# Editing a nanobody against a GFA family protein

The target is a GFA family protein from Paracoccaceae: MAQGVEGRCLCGAITIEVGIHRAETGACHCARCRRWSGVALNVFTAAPDQVTVTGEVAIYESEIAERAFCPRCGTSLWLQNPGEDYEFMVGIFDGAKDYPLISEIYIDRAFASCRFAGEHTRSTQADYEAKHPHIAEVD

The starting nanobody, numbered sequentially rather than by an antibody scheme: QLQLVESGGGLVQAGGSLRLSCTASGSANSMGWFRQGPGKEREFVAVIFLRSGYTYYVDSVKGRFTISRDNAKNTLYLQMNSLKSEDTAVYYCAARANISGAYRDYWGKGTRVTVSS

In silico complex, binder last:
């Protein structure tokens, strides 16, 4: 059984259909995620073969990832590291309204107004980068 | 529709070199290489982002493989040096592009690389 959700940018020019995926989110407070999202990145993941994108997207390219957005209205859509799953901004998918937040990373970088409530795993920059040394080498 | 045509595969001895080429029929946002070895799933090898020029490689090929693009010829290259038997695979050119109102992956038919010991 496929677990389908549909997302859209603010102006509707871009729509995204996502098939089977885990109904859970993770959040990131690092400076790149904060600047791009305006608050904190909060995403769910999906495999590329589950994803259908309609509309013309714009891509911001960095050394480690692409970040997709709507060129008409500016809505942030997804982050994707090369060869990895999509990480979709949960807020553009109405059907994801009940997805639990299961982790926050870079919590020591979180703005006071942007911390998420609830019980879930929280990791500092140091803790996260100890487990993901390639990220520390790039940043 | 974006068409991708690979060439340059063949038989090469371990330690040798080979250069793959992929010609694209149009523009893309990124282009890259994936490979599928005998009995394995297709895996990411390398990508180049076409506006920025940033490149990224899977760890197993870093320092040995180089991805590059000739923008004038709309051609992607993969220079493969210090080849190992583990590099034996069908190599697929891939691109991601906005075409006909959709942002999608496009795939070539593949070119076979065999590394003999």
């Amino acid at each position: 059984m496929a677990q389908g959700v549909e997302g859209r940018c603010l102006c509707g020019a871009i729509t995204i259909e996502v098939g089977i995926h885990r109904a859970e989110t993770g959040a990131c407070h690092c400076a790149r995620c904060r600047r791009w999202s305006g608050v904190a990145l909060n995403v769910f993941t999906a495999a590329p073969d589950q994803v259908t994108v309609t509309g013309e997207v714009a891509i911001y390219e960095s050394e480690i990832a692409e970040r997709a957005f709507c060129p008409r209205c500016g809505t942030s859509l997804w982050l994707q590291n090369p060869g990895e799953d999509y990480e979709f901004m949960v807020g553009i998918f109405d059907g994801a309204k009940d997805y639990p937040l299961i982790s926050e990373i870079y919590i020591d970088r979180a703005f006071a107004s942007c911390r998420f409530a609830g019980e879930h795993t929280r990791s500092t920059q140091a803790d996260y980068e100890a487990k993901h040394p390639h990220i520390a080498e790039v940043d | 529709q974006l068409q991708l045509v690979e060439s340059g595969g063949g038989l090469v001895q371990a330690g040798g070199s080979l250069r793959l080429s992929c010609t694209a029929s149009g523009s893309a946002n990124s282009m890259g290489w994936f490979r599928q070895g005998p009995g394995k799933e297709r895996e990411f090898v390398a990508v180049i982002f076409l506006r920025s020029g940033y490149t990224y490689y899977v760890d197993s090929v870093k320092g040995r493989f180089t991805i590059s693009r000739d923008n004038a010829k709309n051609t992607l290259y993969l220079q493969m040096n210090s080849l190992k038997s583990e590099d034996t695979a069908v190599y697929y050119c891939a691109a991601r592009a906005n075409i006909s109102g959709a942002y999608r992956d496009y795939w070539g038919k593949g070119t076979r690389v065999t590394v003999s010991s």

Every structure and binding outcome here comes from computation, not measurement.

## Trial 1: A102I

Predicted binding after A102I remains comparable. The binder's A102 only grazes target V53 and G55, and isoleucine grazes V53 alone. Binder Y103 gains a backbone hydrogen bond with target V53, without evident benefit. The starting design remains the parent sequence, the best so far and the base for further edits.

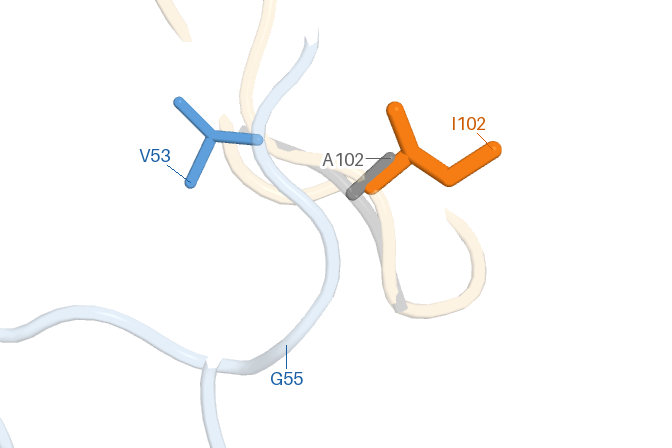
A102I beside target V53 and G55, with the old side chain gray, the new one orange and target residues blue. These views use one predicted model apiece and draw its polar contacts as dashes; the description keeps to bonds found in a majority of the models.

## Trial 2: S52R+G101E

The predicted effect of S52R+G101E is to weaken binding. Binder S52 hydrogen-bonds to target E61 through both backbone and side chain, while binder G101 pairs backbones with target G55. The variant cannot be placed reliably, and either larger side chain could be responsible. Neither edit is kept.

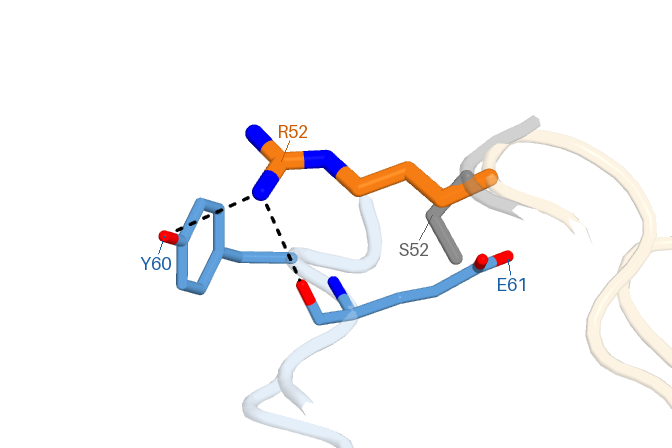
S52R beside target Y60 and E61.

## Trial 3: L50H+S52Y

Given L50H+S52Y, the variant is expected to fall short of the parent sequence in binding. Binder L50 only brushes target E61, whereas S52 bonds to it. A bulky ring may not fit where serine does, but the pose is uncertain and the edits cannot be separated. Both are dropped.

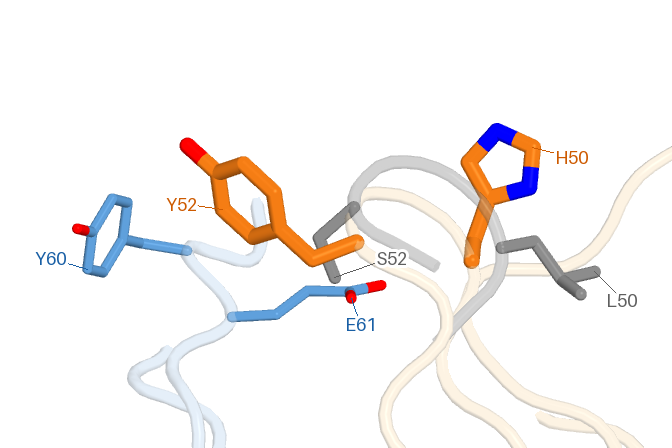
S52Y and L50H beside target Y60 and E61.

## Trial 4: S52G

Modelled binding deteriorates sharply after S52G, and no dependable pose emerges. Glycine removes the hydroxyl that bonds to target E61 and loosens the backbone, suggesting that small size alone is not enough here. The binder keeps S52.

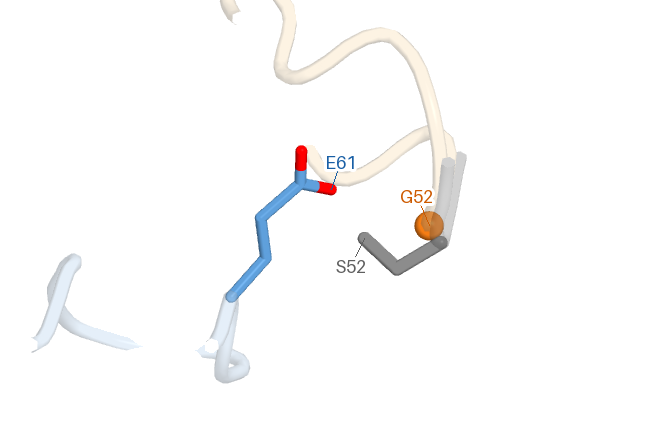
S52G beside target E61.

## Trial 5: Y54E+N98S

Y54E+N98S greatly weakens predicted binding. Binder Y54 lies against target E61, S62 and E63, while binder N98 rests on target E56 and bonds to the V57 backbone. Glutamate might repel its acidic neighbours, and serine might be too short, but no reliable structure tests either idea. Both edits are discarded.

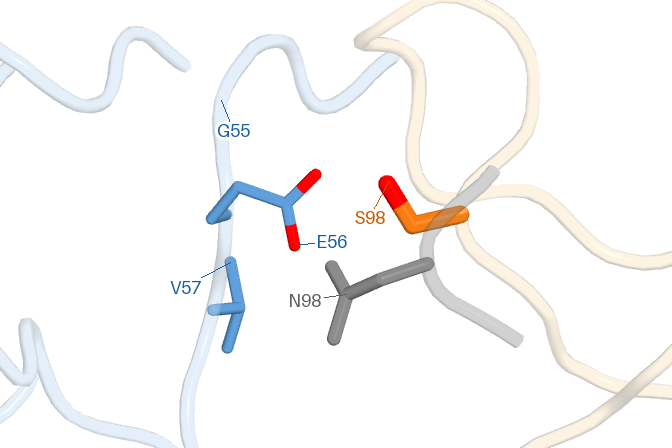
N98S beside target G55, E56 and V57.

## Trial 6: F49W+A102I

With F49W+A102I, the variant is expected to surpass the parent sequence in binding. Binder F49 contacts target E61, E66 and P82, and tryptophan retains E61 and P82. Binder Y103 again gains its backbone bond with target V53. Since A102I alone is neutral, the larger ring probably supplies the gain, though the contacts do not show how. Both edits carry forward.

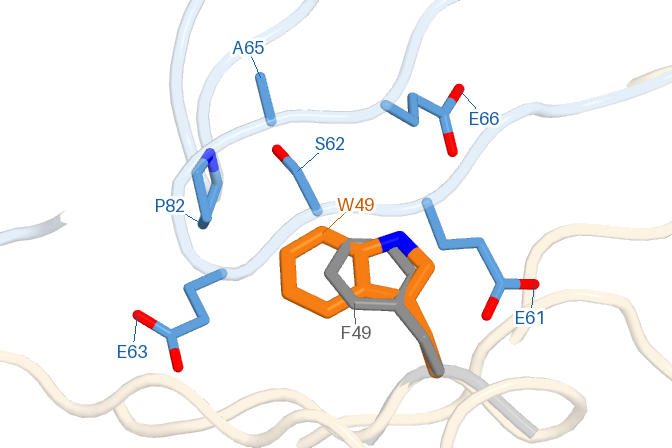
F49W among target E61, A65, E66 and P82.

## Trial 7: Y103I

Computed binding falls steeply after Y103I. Besides its backbone bond, binder Y103 nestles against target V53, V57, I59 and W78 and hydrogen-bonds to E66. Isoleucine, which yields no trustworthy pose, is hydrophobic but lacks the ring and hydroxyl that appear to suit this patch. Y103 stays.

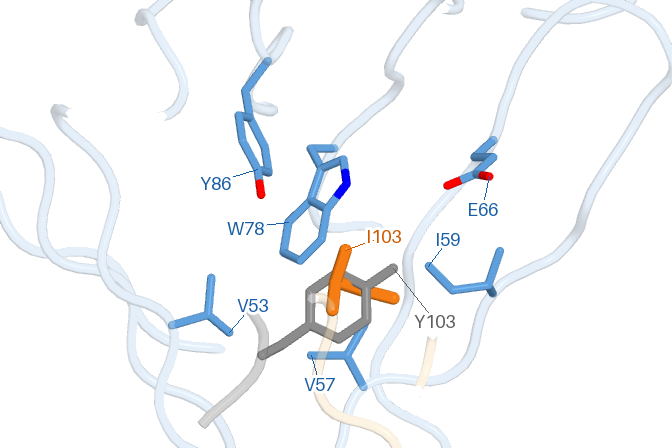
Y103I among target V53, V57, I59, E66 and W78.

## Trial 8: Y54L+Y56R+R96Y+Y103F

Together, Y54L+Y56R+R96Y+Y103F make predicted binding much weaker. The edits remove binder R96's salt bridge to target E66, binder Y103's hydroxyl, and the rings resting on target E61 to E63 and P82. Losing two polar partners of E66 could be costly, but four edits and an unresolved pose leave the cause open. None is kept.

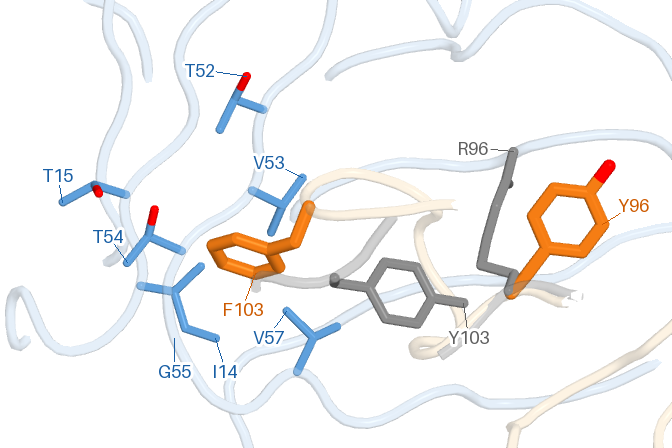
Y103F and R96Y laid onto the earlier design's pose, with target V53, T54, G55 and V57.

## Trial 9: Y54R+I102L

Given Y54R+I102L, the variant is expected to bind less well than the parent sequence. Arginine might seem a natural partner for target E61 and E63, but it replaces a ring packed against them. Binder I102 only skims target V53. With no dependable pose, neither edit can be singled out, and both are dropped.

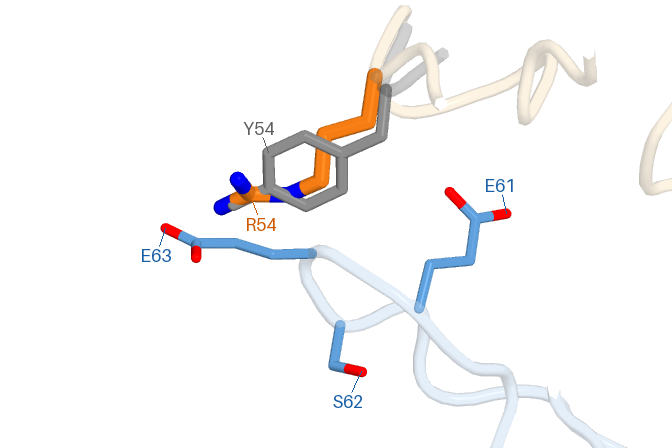
Y54R beside target E61, S62 and E63.

## Trial 10: G101Y

Predicted binding deteriorates greatly after G101Y. Binder G101 makes a backbone hydrogen bond with target G55, a close approach that probably leaves little room for a ring or needs glycine's flexibility. The variant's placement is uncertain, and G101 stays.

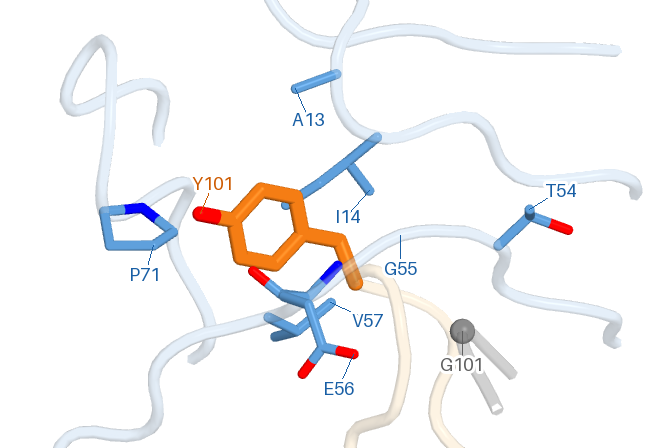
G101Y laid onto the earlier design's pose, with target T54, G55, E56 and V57.

## Trial 11: N29Q+R51K+Y54N+N98F

The modelled effect of N29Q+R51K+Y54N+N98F is a large loss of binding. Binder N29 and R51 lightly touch target I59 and E61. The other edits remove binder Y54's ring and the N98 amide, which bonds to the backbone of target G55 and V57. No reliable pose shows which change matters, and the parent sequence stands.

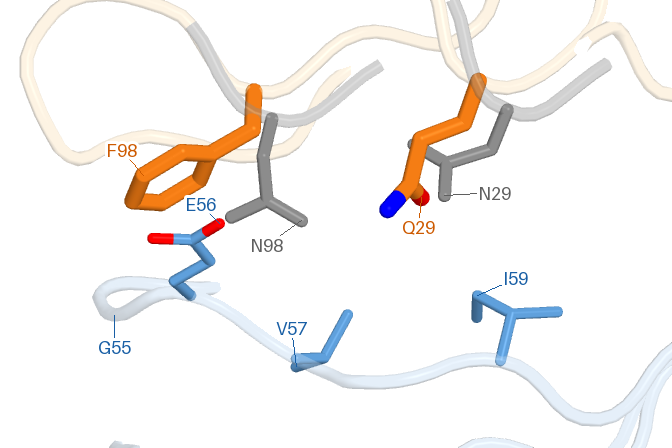
N98F and N29Q with target G55, E56, V57 and I59.

## Trial 12: R96K

Given R96K, the variant is expected to bind better than the parent sequence. Lysine preserves the salt bridge to target E66 and the hydrogen bond to Q80. It also packs against E66 and hydrogen-bonds to target Y86, where arginine only packs, and binder F34 now meets target G83. The slimmer cation seems to fit this polar site better. K96 carries forward.

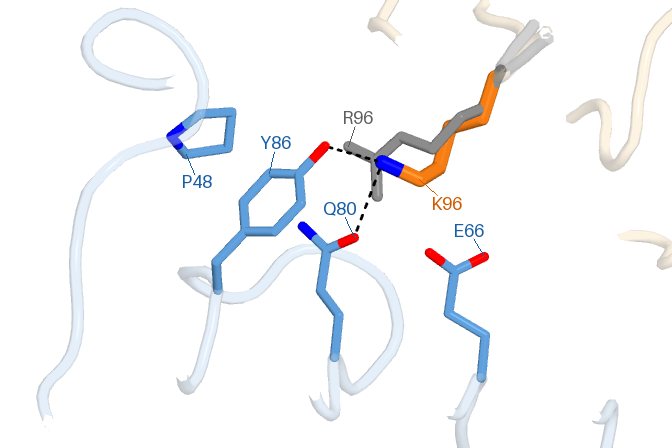
R96K among target P48, E66, Q80 and Y86.

## Trial 13: Y56L+Y103E

Computed binding drops sharply after Y56L+Y103E, leaving no credible pose. Binder Y56 rests on target I64 and P82. Glutamate at binder position 103 would put a negative charge in a hydrophobic patch beside target E66, a plausible cause that this pair does not isolate. Both edits are discarded.

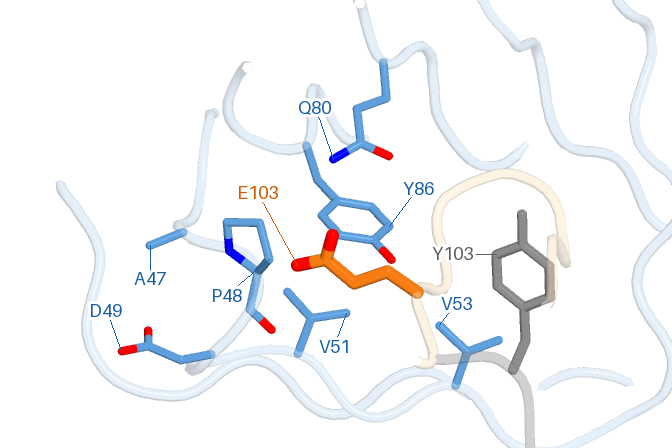
Y103E laid onto the earlier design's pose, with target P48, V53, Q80 and Y86.

## Trial 14: R51K+Y54N+N98L+D105E

R51K+Y54N+N98L+D105E strengthens predicted binding. Binder E105 settles against target P48, which the shorter aspartate hardly reaches. Binder L98 still packs against target E56 but gives up asparagine's hydrogen bonds. Binder K51 remains marginal, N54 makes lighter contact than tyrosine, and I102 loses its packing on target T54.

These contacts, mostly losses, do not readily explain the gain. Trial 11 shares R51K+Y54N, so that pair is evidently tolerated in some contexts. All four edits carry forward.

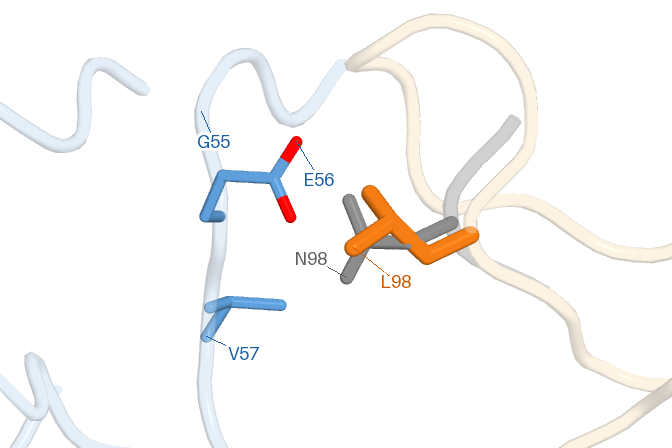
N98L beside target G55, E56 and V57.

## Trial 15: N29Q+Y56V

With N29Q+Y56V, the variant is expected to surpass the parent sequence in binding. One methylene longer than asparagine, binder Q29 packs against target I59 and hydrogen-bonds to E61. Valine keeps tyrosine's contacts with target I64 and P82, and binder N54 gains a bond to the target's E61 backbone. The new bonds may explain the gain, though neither edit is isolated. Both carry forward, leaving N98F the likeliest suspect in trial 11.

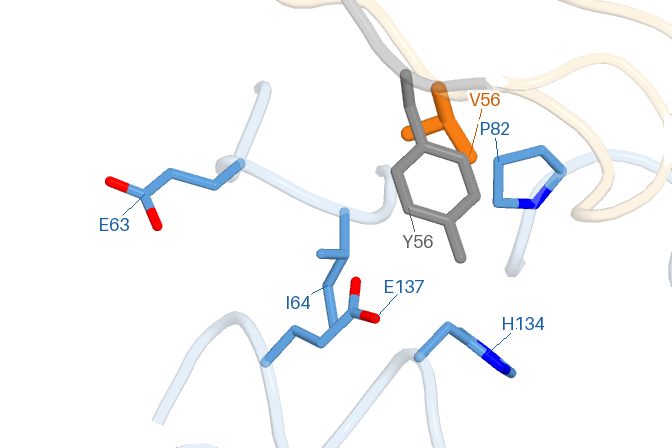
Y56V among target E63, I64 and P82.

## Trial 16: W49E

Modelled binding deteriorates severely after W49E. In the current parent sequence, W49 spreads across target E61, I64, A65, E66 and P82. Glutamate, which gives no reliable pose, presumably forfeits that packing and repels the two target carboxylates. W49 stays.

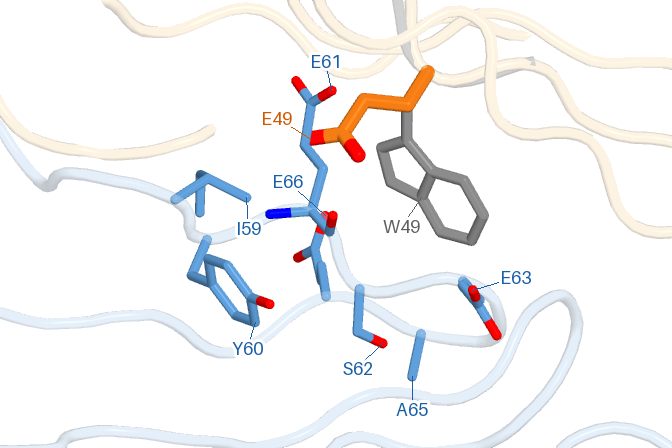
W49E laid onto the earlier design's pose, with target E61, E63, A65 and E66.

## Trial 17: S52M+T55L

S52M+T55L greatly weakens predicted binding. Methionine keeps the backbone bond and packing with target E61 but loses serine's side-chain hydrogen bond. Binder position 55 only grazes target E63 either way, and binder V56 loses contact with target I64. The missing hydroxyl is a plausible cause, consistent with S52G, although T55L may contribute. Neither edit is kept.

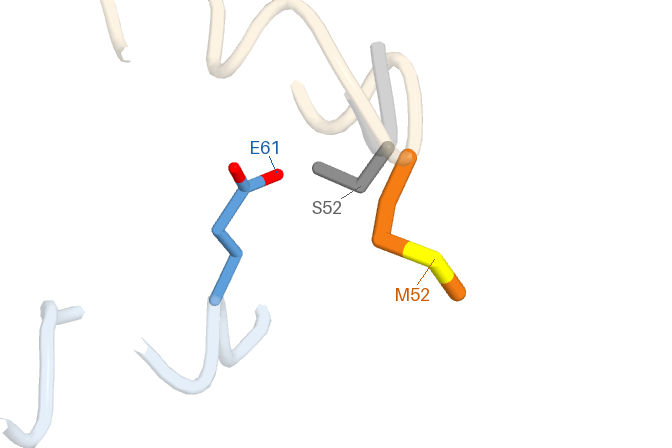
S52M beside target E61.

## Trial 18: N54R+Y103I

Given N54R+Y103I, the variant is expected to fall far short of the parent sequence in binding. It removes the binder's N54 amide, which bonds to the backbone of target E61 and S62, along with Y103's ring, and its pose is unresolved. Y103I is very damaging alone in trial 7, so this says little about N54R. Both are dropped.

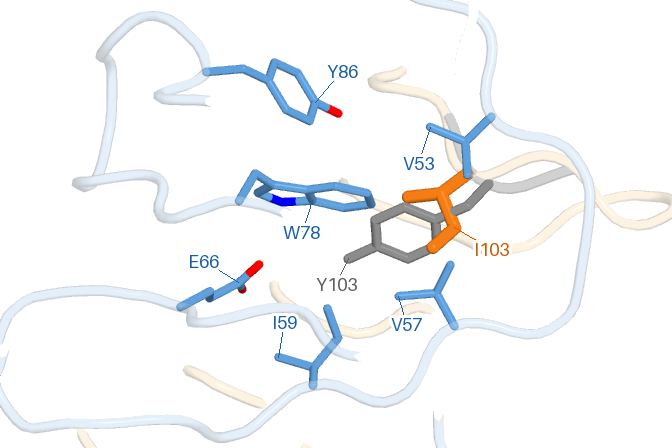
Y103I among target V53, V57, I59, E66 and W78.

## What this target wants from a binder

The best design comes from trial 15 and is predicted to bind far better than the start. It carries N29Q+F49W+R51K+Y54N+Y56V+R96K+N98L+A102I+D105E.

Its sequence: QLQLVESGGGLVQAGGSLRLSCTASGSAQSMGWFRQGPGKEREFVAVIWLKSGNTVYVDSVKGRFTISRDNAKNTLYLQMNSLKSEDTAVYYCAAKALISGIYREYWGKGTRVTVSS

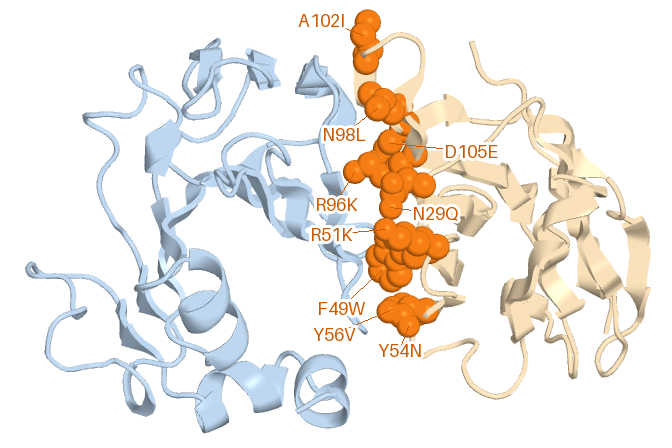
The final complex, with the target pale blue, the binder pale orange and side chains that differ from the start as orange spheres.

The predictions favor two aromatic anchors on the binder: tryptophan at 49, spanning the target surface around E61, I64 and P82, and tyrosine at 103, covering target V53, V57, I59 and W78 while bonding to E66. They also favor serine at 52 for target E61, glycine at 101 against target G55, and lysine over arginine at 96 for target E66, Q80 and Y86.

Around this core, binder Q29 and N54 supply hydrogen bonds, while V56, L98 and E105 supply packing, though each is favored only as part of a combination. Binder F44 and V47 rest on target P82 and are untested.

The predictions argue against replacing either aromatic anchor with an acidic side chain, trading Y103 for isoleucine, removing the S52 hydroxyl, or adding bulk at 101.